# Shaping a nanobody against a bacterial N-acetyltransferase domain

The target is a bacterial N-acetyltransferase domain-containing protein.

Target sequence: MSNTVVLRTAVAGDAAPLAATIAAAFEQYRGRLIPESGAFRETAEAISRELADGTDAIIAEQNGETLGCVMIKAGQDDLYFGRLAVVPSARGRGIARRLVEAVEAEAARRELTAVRLSVRLVLTENQRLFTALGYVETSREAHPGFDHPTSINMRKSLPPNRVPGSHRLNHGAQQL

Starting nanobody, numbered sequentially along the chain: EVQLVESGGGLVQAGGSLRLSCVASGIDSLSDYVAWYRQPPGNERDWVATIEGGSTDYADSVKGRFTVSRDNAKNTLYLQMNSLEPEDTATYYCWDDFYEIWGQGTLVTVSS

The two are predicted to dock like this:
Amino acid sequence: MSNTVVLRTAVAGDAAPLAATIAAAFEQYRGRLIPESGAFRETAEAISRELADGTDAIIAEQNGETLGCVMIKAGQDDLYFGRLAVVPSARGRGIARRLVEAVEAEAARRELTAVRLSVRLVLTENQRLFTALGYVETSREAHPGFDHPTSINMRKSLPPNRVPGSHRLNHGAQQL
Amino acid sequence: EVQLVESGGGLVQAGGSLRLSCVASGIDSLSDYVAWYRQPPGNERDWVATIEGGSTDYADSVKGRFTVSRDNAKNTLYLQMNSLEPEDTATYYCWDDFYEIWGQGTLVTVSS
Repeated sequence: MSNTVVLRTAVAGDAAPLAATIAAAFEQYRGRLIPESGAFRETAEAISRELADGTDAIIAEQNGETLGCVMIKAGQDDLYFGRLAVVPSARGRGIARRLVEAVEAEAARRELTAVRLSVRLVLTENQRLFTALGYVETSREAHPGFDHPTSINMRKSLPPNRVPGSHRLNHGAQQL
Repeated sequence: EVQLVESGGGLVQAGGSLRLSCVASGIDSLSDYVAWYRQPPGNERDWVATIEGGSTDYADSVKGRFTVSRDNAKNTLYLQMNSLEPEDTATYYCWDDFYEIWGQGTLVTVSS
């Protein structure tokens, strides 16, 4: 039997397994994230709209089962990810780390210079994961309705893709 | 940098109208779930209006007076505010639920 977890880019037909994965993974946070996370609003219908409208996702799967996912959106010069999810039965296997590394590889493939995320202050384990992966805090923010910080924005700069001559300022990756 | 910048606030007489804008930069598109909030002076931020997908929803205090809309080509969220009351005085913020960010706000002052 294979223990191999395979990562792939989601397609439109994955909306339902993505929704189920996010719901299962985020259930542990119900009542702990105040205000409630937008992840609880990621129904199959919502995800289907998002995939059709420029949001991408990466799926981790094993033997045809979805074990984890992450959703990504492009920014001007970076890639933002959210809804990082690993189902309870698959935790402790390094799947979250592999998903973040896949986001970084995708950003590099798109010739973007950084990866960004937001993480809740109360989720100290998640903050330690991102710090261990080389992410640094850039700012703190309060959710609407709060007078104190509730989340931390984090960023990791990616090494430049140094092909001889390709990163001169007059190349397309450097044009606006 | 993903940024949201609100504009269109100002001083207006009760019964008047304003249109607020929120322009996103550093991203390809605003997310599926976007919202307006406001913070009255000395009070906590209150939810005002949401767009989720093609659906809109409003706080009871603004229903029938405010209209939220978006222009995806311009990466812009709007709030049309009619029949303004002094109780609408607040700093107004837009919110993107996926990025979990808002801007620095735009002040609306409604005088009686």

Every structure and outcome here comes from a computer prediction, and no binding has been measured.

## The charged patch at target R41 and R49

Problem: Step 1 makes the change D32->S in the binder's CDR1. D32 forms a salt bridge with target R49 and lies against the like-charged E50. Is this likely to hurt the interaction?

Solution: Yes, it likely hurts a great deal. The variant cannot be placed reliably on the target, suggesting that the salt bridge outweighs any repulsion. The starting design remains the template, the best design so far, on which each step builds.

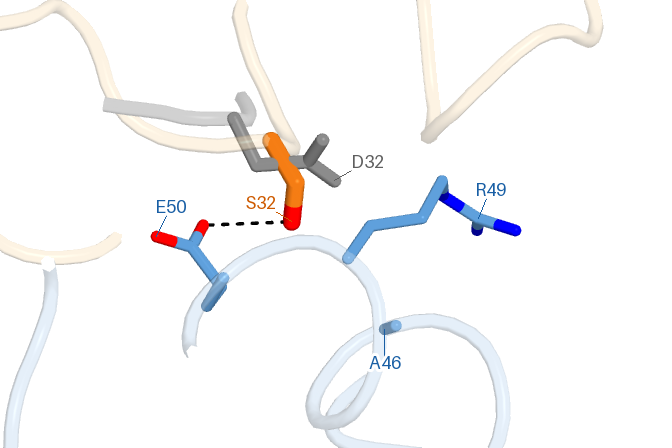
D32->S, with the old side chain in gray, the new one in orange, and target A46, R49 and E50 in blue. Here and below, any dashes link polar atoms that lie close in one sampled model; the text goes by what most predictions agree on, which may be fewer bonds.

Problem: Step 2 pairs G53->T in CDR2 with D97->N in CDR3. G53 grazes target R49, and D97 forms a salt bridge with target R41. Does the pair compromise binding?

Solution: Yes, predicted binding is severely compromised, with no dependable binding position. Asparagine lacks the charge for the bridge, and threonine may be too bulky, but their effects cannot be separated.

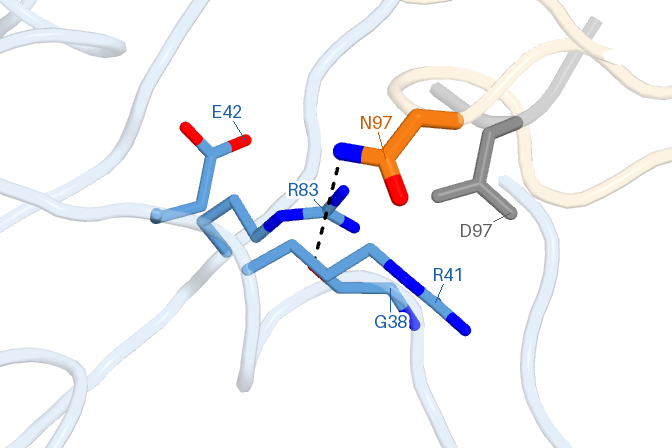
D97->N beside target G38, R41, E42 and R83.

Problem: Step 3 combines Y33->N in CDR1 with D97->S. Both original residues meet target R41, one by packing and the other by charge. Does affinity improve?

Solution: No, predicted affinity drops. N33 only brushes target R41, S97 just reaches target R83, and binder S29 loses its hydrogen bond to target K73. The short, neutral replacements probably leave the arginine poorly held.

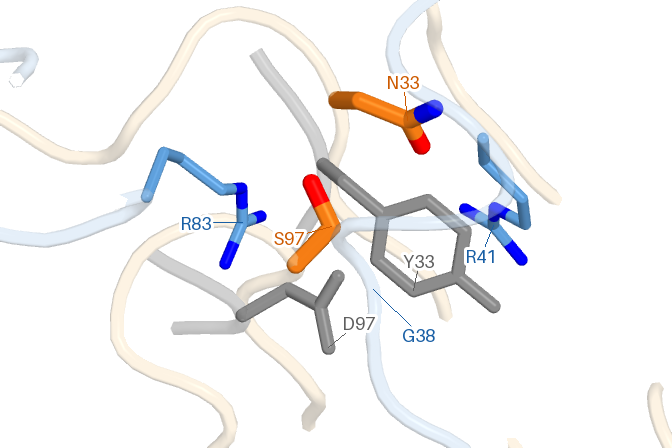
Y33->N and D97->S near target G38, R41 and R83.

Problem: Step 4 tries Y33->R, replacing the ring that rests on target R41. Compared with the template, has binding improved?

Solution: Yes, modelled binding has improved, and this becomes the template. R33 still packs against target R41 and adds a hydrogen bond to its backbone, which may offset the cost of bringing positive charges together.

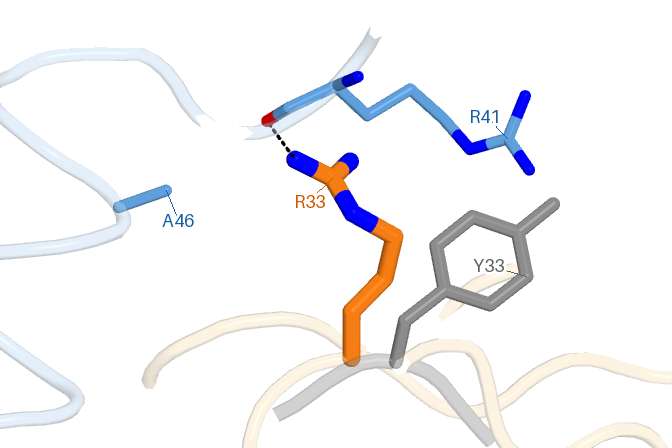
Y33->R with target R41 and A46.

## CDR1, CDR3 and the surface around target K73

Problem: Step 5 makes I27->V in CDR1 and F98->I in CDR3. I27 skims target G75 and Q76. F98 nestles against target M71, K73, Y80 and R83, with a backbone hydrogen bond to R83. Is the interaction likely to suffer?

Solution: Yes, it is expected to suffer badly, and no trustworthy complex emerges. Isoleucine may be unable to cover the surface that a flat ring does, although the valine could share the blame.

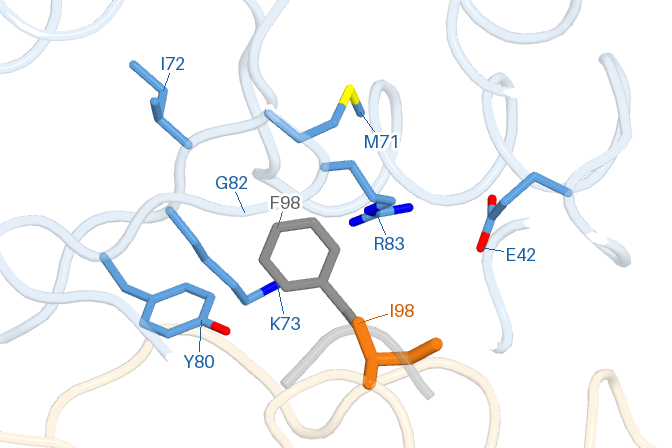
F98->I among target M71, K73, Y80 and R83.

Problem: Step 6 combines D32->F with W95->N in CDR3. D32 bridges to target R49 and touches E50, while W95 lies on target H143. Is binding compromised relative to the template?

Solution: Yes, computed binding is weaker. F32 packs against target R49 and E50 but cannot form a salt bridge, and N95 makes no lasting contact. Either loss could account for the decline.

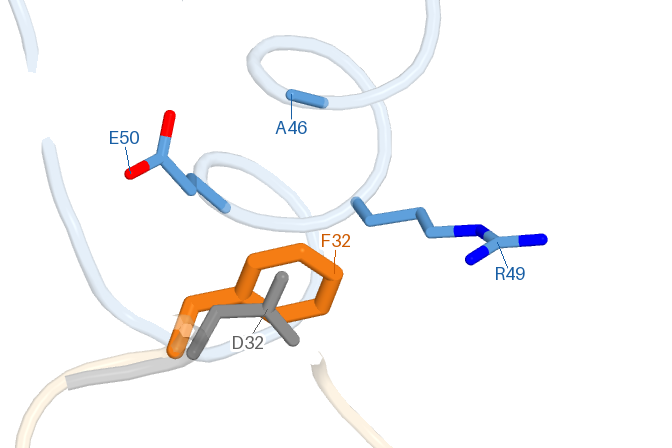
D32->F facing target A46, R49 and E50.

Problem: Step 7 brings S31->G in CDR1 together with F98->W. S31 lightly touches target K73, and F98 sits against target M71, K73, Y80 and R83. Does this raise affinity?

Solution: Yes, predicted affinity improves, and both changes join R33 in the template. G31 remains marginal, while W98 covers target M71, K73, Y80, F81 and G82. Binder I27 now packs against target Y80, and binder D28 makes a backbone hydrogen bond with target A74, though binder E52 loses a salt bridge to target R49. The larger ring may fill the site better, and glycine may let CDR1 settle.

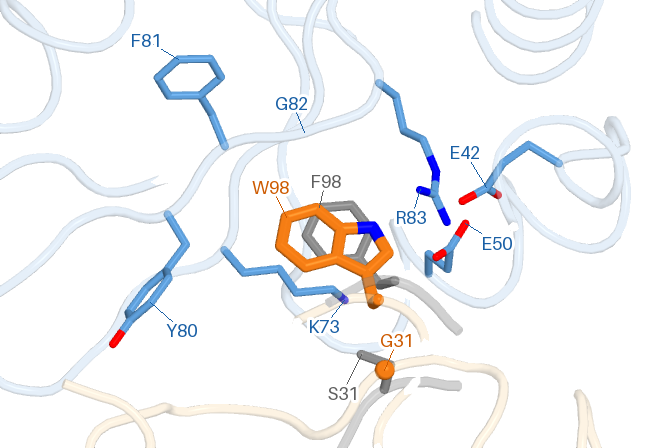
F98->W and S31->G with target K73, Y80, F81 and G82.

Problem: Step 8 pairs I27->V with W98->E. I27 rests on target G75 and Y80, and W98 spans target M71, K73 and Y80 through G82. Does this version bind better than the template?

Solution: No, predicted binding declines sharply, and the binder's placement becomes uncertain. Glutamate probably cannot replace broad aromatic packing, even with a target lysine nearby, but the valine's share is again unknown.

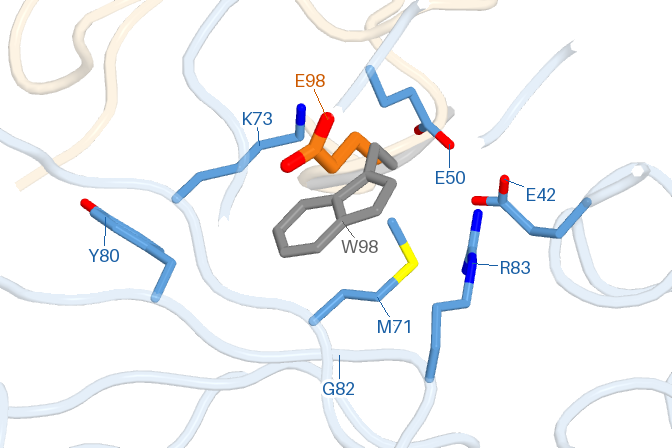
W98->E, laid onto the earlier design's pose, near target M71, K73, Y80 and G82.

Problem: Step 9 makes L30->F and G31->Y in CDR1, where both residues only graze target K73. Is this likely to hurt the interaction?

Solution: Yes, the prediction is that it hurts. F30 finds no stable partner, while Y31 hydrogen-bonds to target E42, E50 and R83. However, binder D32 stops packing against target E50, binder E52 loses a salt bridge to target R41, and binder W98 leaves target M71. The added bulk seems to gain new contacts at the expense of existing ones.

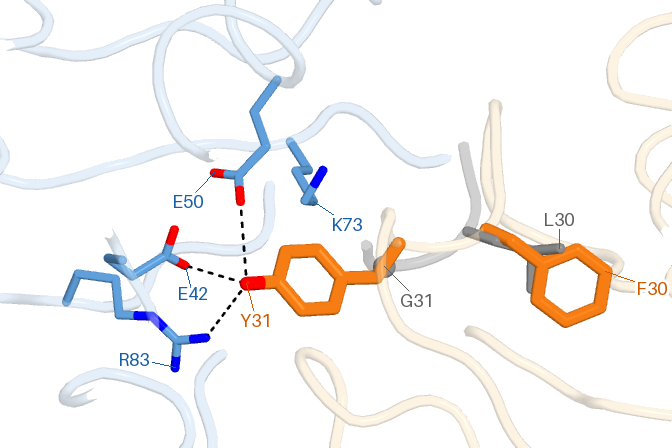
L30->F and G31->Y with target E42, E50, K73 and R83.

## The strand at target Y80 and the neighbouring loops

Problem: Step 10 changes Y99->H in CDR3, where the tyrosine leans on target K73 and Y80. Does that compromise binding?

Solution: Yes, modelled binding is greatly compromised. H99 keeps both contacts, and its backbone hydrogen-bonds to target Y80, so the local picture explains little. The cost may lie at the binder's N-terminus, where E1 stops packing against target R116 and V2 loses its backbone hydrogen bond to target Y80.

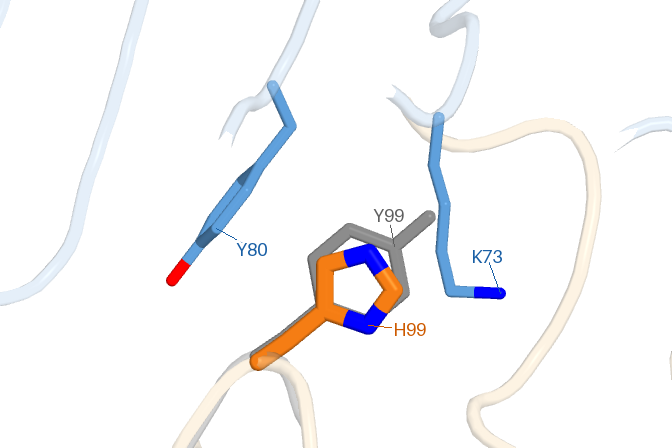
Y99->H against target K73 and Y80.

Problem: Step 11 combines V34->M in CDR1 with W98->F. V34 has no consistent target contact, whereas W98 lies across target M71, K73 and Y80 through G82. Does affinity improve?

Solution: No, computed affinity drops. M34 also stays off the target. F98 keeps most of the packing, trading target F81 for R83, but binder E1 and V2 lose their holds on target R116 and Y80. The smaller ring may seat the binder differently, though this step does not isolate it.

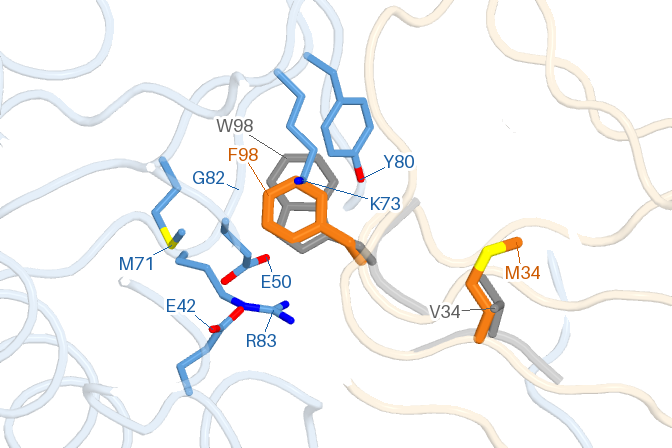
W98->F and V34->M with target M71, K73, Y80, G82 and R83.

Problem: Step 12 pairs R33->Y with V34->M. R33 packs against the like-charged target R41, by now without its backbone hydrogen bond, and V34 has no regular partner on the target. Has binding improved over the template?

Solution: Yes, predicted binding has improved, and both changes are carried forward. Y33 rests on target R41, binder E52 gains packing there, and the backbone of binder L30 hydrogen-bonds to target K73. Arginine may have stopped being worth its repulsion once its hydrogen bond was gone. M34, still out of contact, could also help by shaping the loop from within.

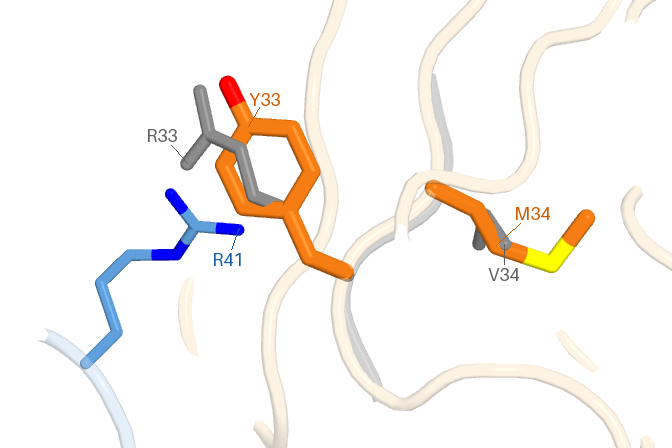
R33->Y and V34->M with target R41.

## Between the target's helices and strands

Problem: Step 13 makes S29->R and D32->F in CDR1. S29 brushes target D53, T55, K73 and A74, while D32 bridges to target R49 and touches E50. Is the interaction likely to be harmed?

Solution: Yes, the expected harm is large. R29 lies along target D53 and G54 and hydrogen-bonds to the D53 backbone, and F32 rests on target R49 and E50. These contacts apparently cannot repay the loss of the salt bridge and of binder L30's bond to target K73.

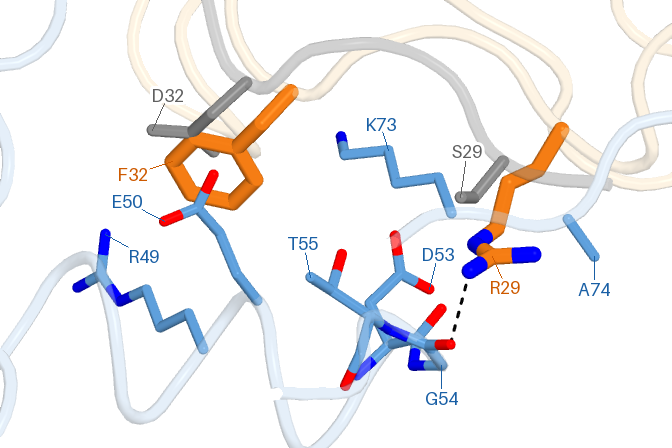
S29->R and D32->F near target R49, E50, D53 and G54.

Problem: Step 14 combines D32->S with W98->F. D32 pairs with target R49, and W98 now covers target M71, K73, F81 and G82. Does this compromise binding?

Solution: Yes, predicted binding falls far below the template's. S32 scarcely reaches target E50, and F98 packs only against target K73 and G82. Shrinking both side chains probably loosens both patches at once.

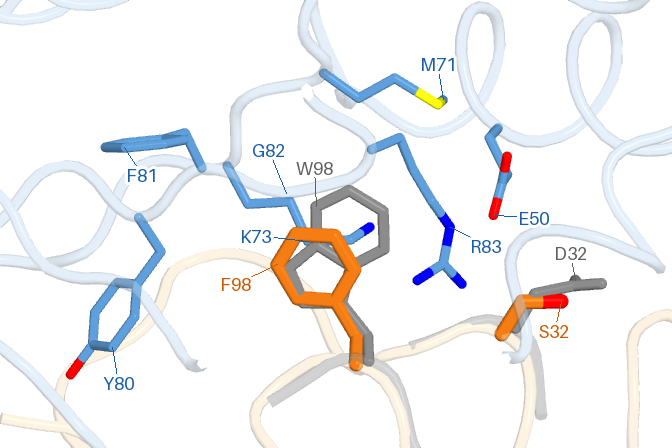
D32->S and W98->F with target E50, M71, K73, F81 and G82.

Problem: Step 15 makes W98->F alone, at the same contact with target M71, K73, F81 and G82. Does it improve affinity?

Solution: No, modelled affinity drops steeply. F98 shifts to target K73, Y80 and R83, and the backbones of binder F98 and Y99 bond to target Y80. Meanwhile, binder E1 and V2 lose contacts with target D78, R116 and Y80. This isolates the value of tryptophan, whose larger ring plausibly holds CDR3 in a position compatible with those N-terminal contacts.

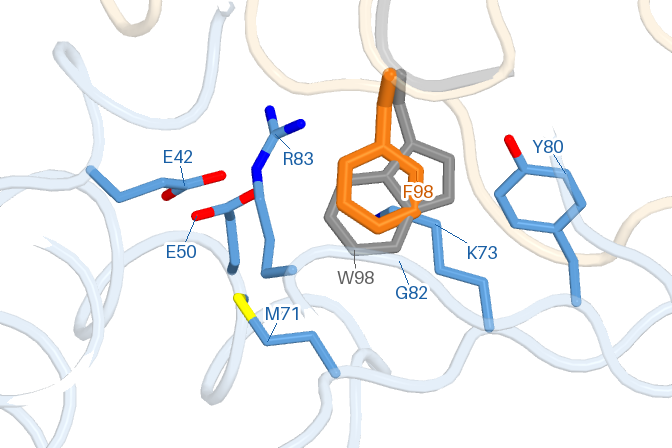
W98->F among target M71, K73, Y80, G82 and R83.

Problem: Step 16 makes G31->Y and G53->R. These binder glycines lightly touch target K73 and R49, respectively. Compared with the template, is binding better?

Solution: No, computed binding has declined greatly. Y31 hydrogen-bonds to target R83, and R53 presses against the like-charged target R49. Binder I27, D28 and L30 lose contacts with target Y80, A74 and K73, respectively. Repulsion and a displaced CDR1 are both plausible causes.

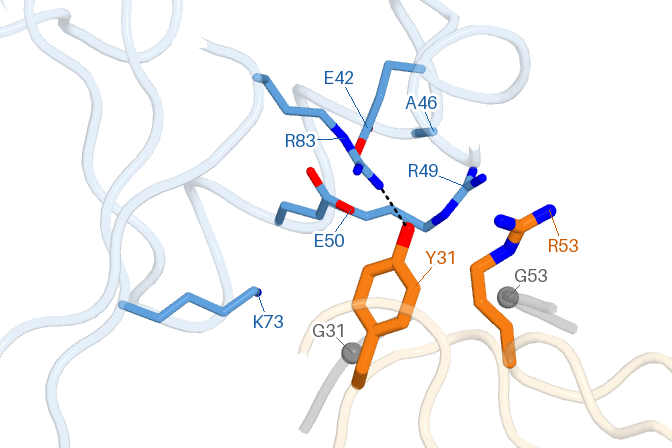
G31->Y and G53->R with target R49, E50, K73 and R83.

Problem: Step 17 pairs E52->D in CDR2 with Y99->I. E52 packs and forms a salt bridge with target R41, and Y99 lies on target K73 and Y80. Is this likely to hurt the interaction?

Solution: Yes, it is predicted to hurt. D52 hardly reaches target R41. I99 packs and makes a backbone hydrogen bond with target Y80 but leaves K73, and the binder's N-terminus again loses contacts. Shorter reach at both positions probably outweighs the gains elsewhere, such as binder I27 and S29 meeting target K73.

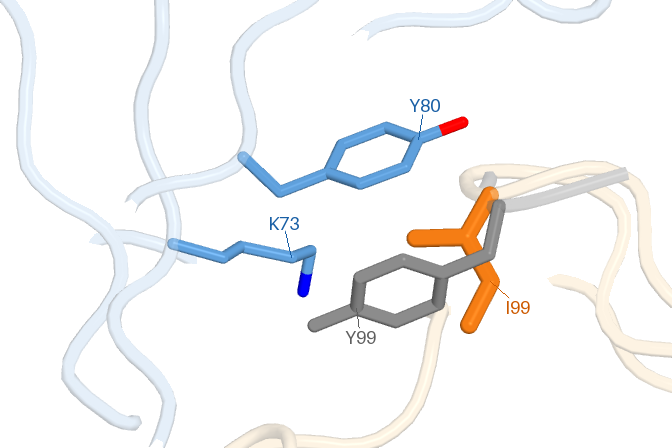
Y99->I beside target K73 and Y80.

## The interface as a whole

The best design is the template from step 12, predicted to bind far better than the start. It carries S31->G, V34->M and F98->W, with position 33 back at tyrosine.

Final sequence: EVQLVESGGGLVQAGGSLRLSCVASGIDSLGDYMAWYRQPPGNERDWVATIEGGSTDYADSVKGRFTVSRDNAKNTLYLQMNSLEPEDTATYYCWDDWYEIWGQGTLVTVSS

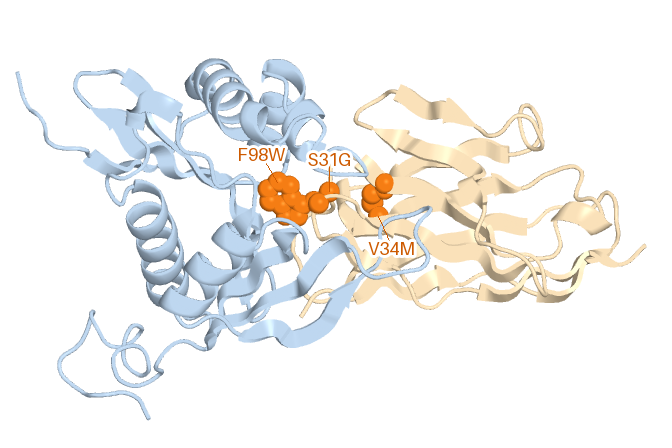
The final complex, with the target in pale blue, the binder in pale orange, and side chains that differ from the start as orange spheres.

Against the target's strands, the predictions favor large aromatic side chains: binder W98 over target M71, K73, F81 and G82, and binder Y99 against target K73 and Y80. Even phenylalanine at 98 or histidine at 99 is costly on its own.

Opposite the target's arginines, they favor acidic side chains: binder D32 for target R49, and binder E52 and D97 for target R41, though only D32 is tested alone. Binder position 33 appears to need enough size to pack against target R41, with tyrosine or arginine preferred according to context. Binder G31 and M34 belong to favored pairs, but neither earns separate credit.

The modelled interface also rests on binder Y37, W95 and W102 around target P144, on a salt bridge from binder E100 to target R120, and on backbone hydrogen bonds from CDR1 and the N-terminus, most of which are never directly tested. The predictions argue against neutralizing the acids, shrinking the CDR3 aromatics or crowding binder positions 29 to 32 with bulky side chains, since new contacts can come at the price of established ones.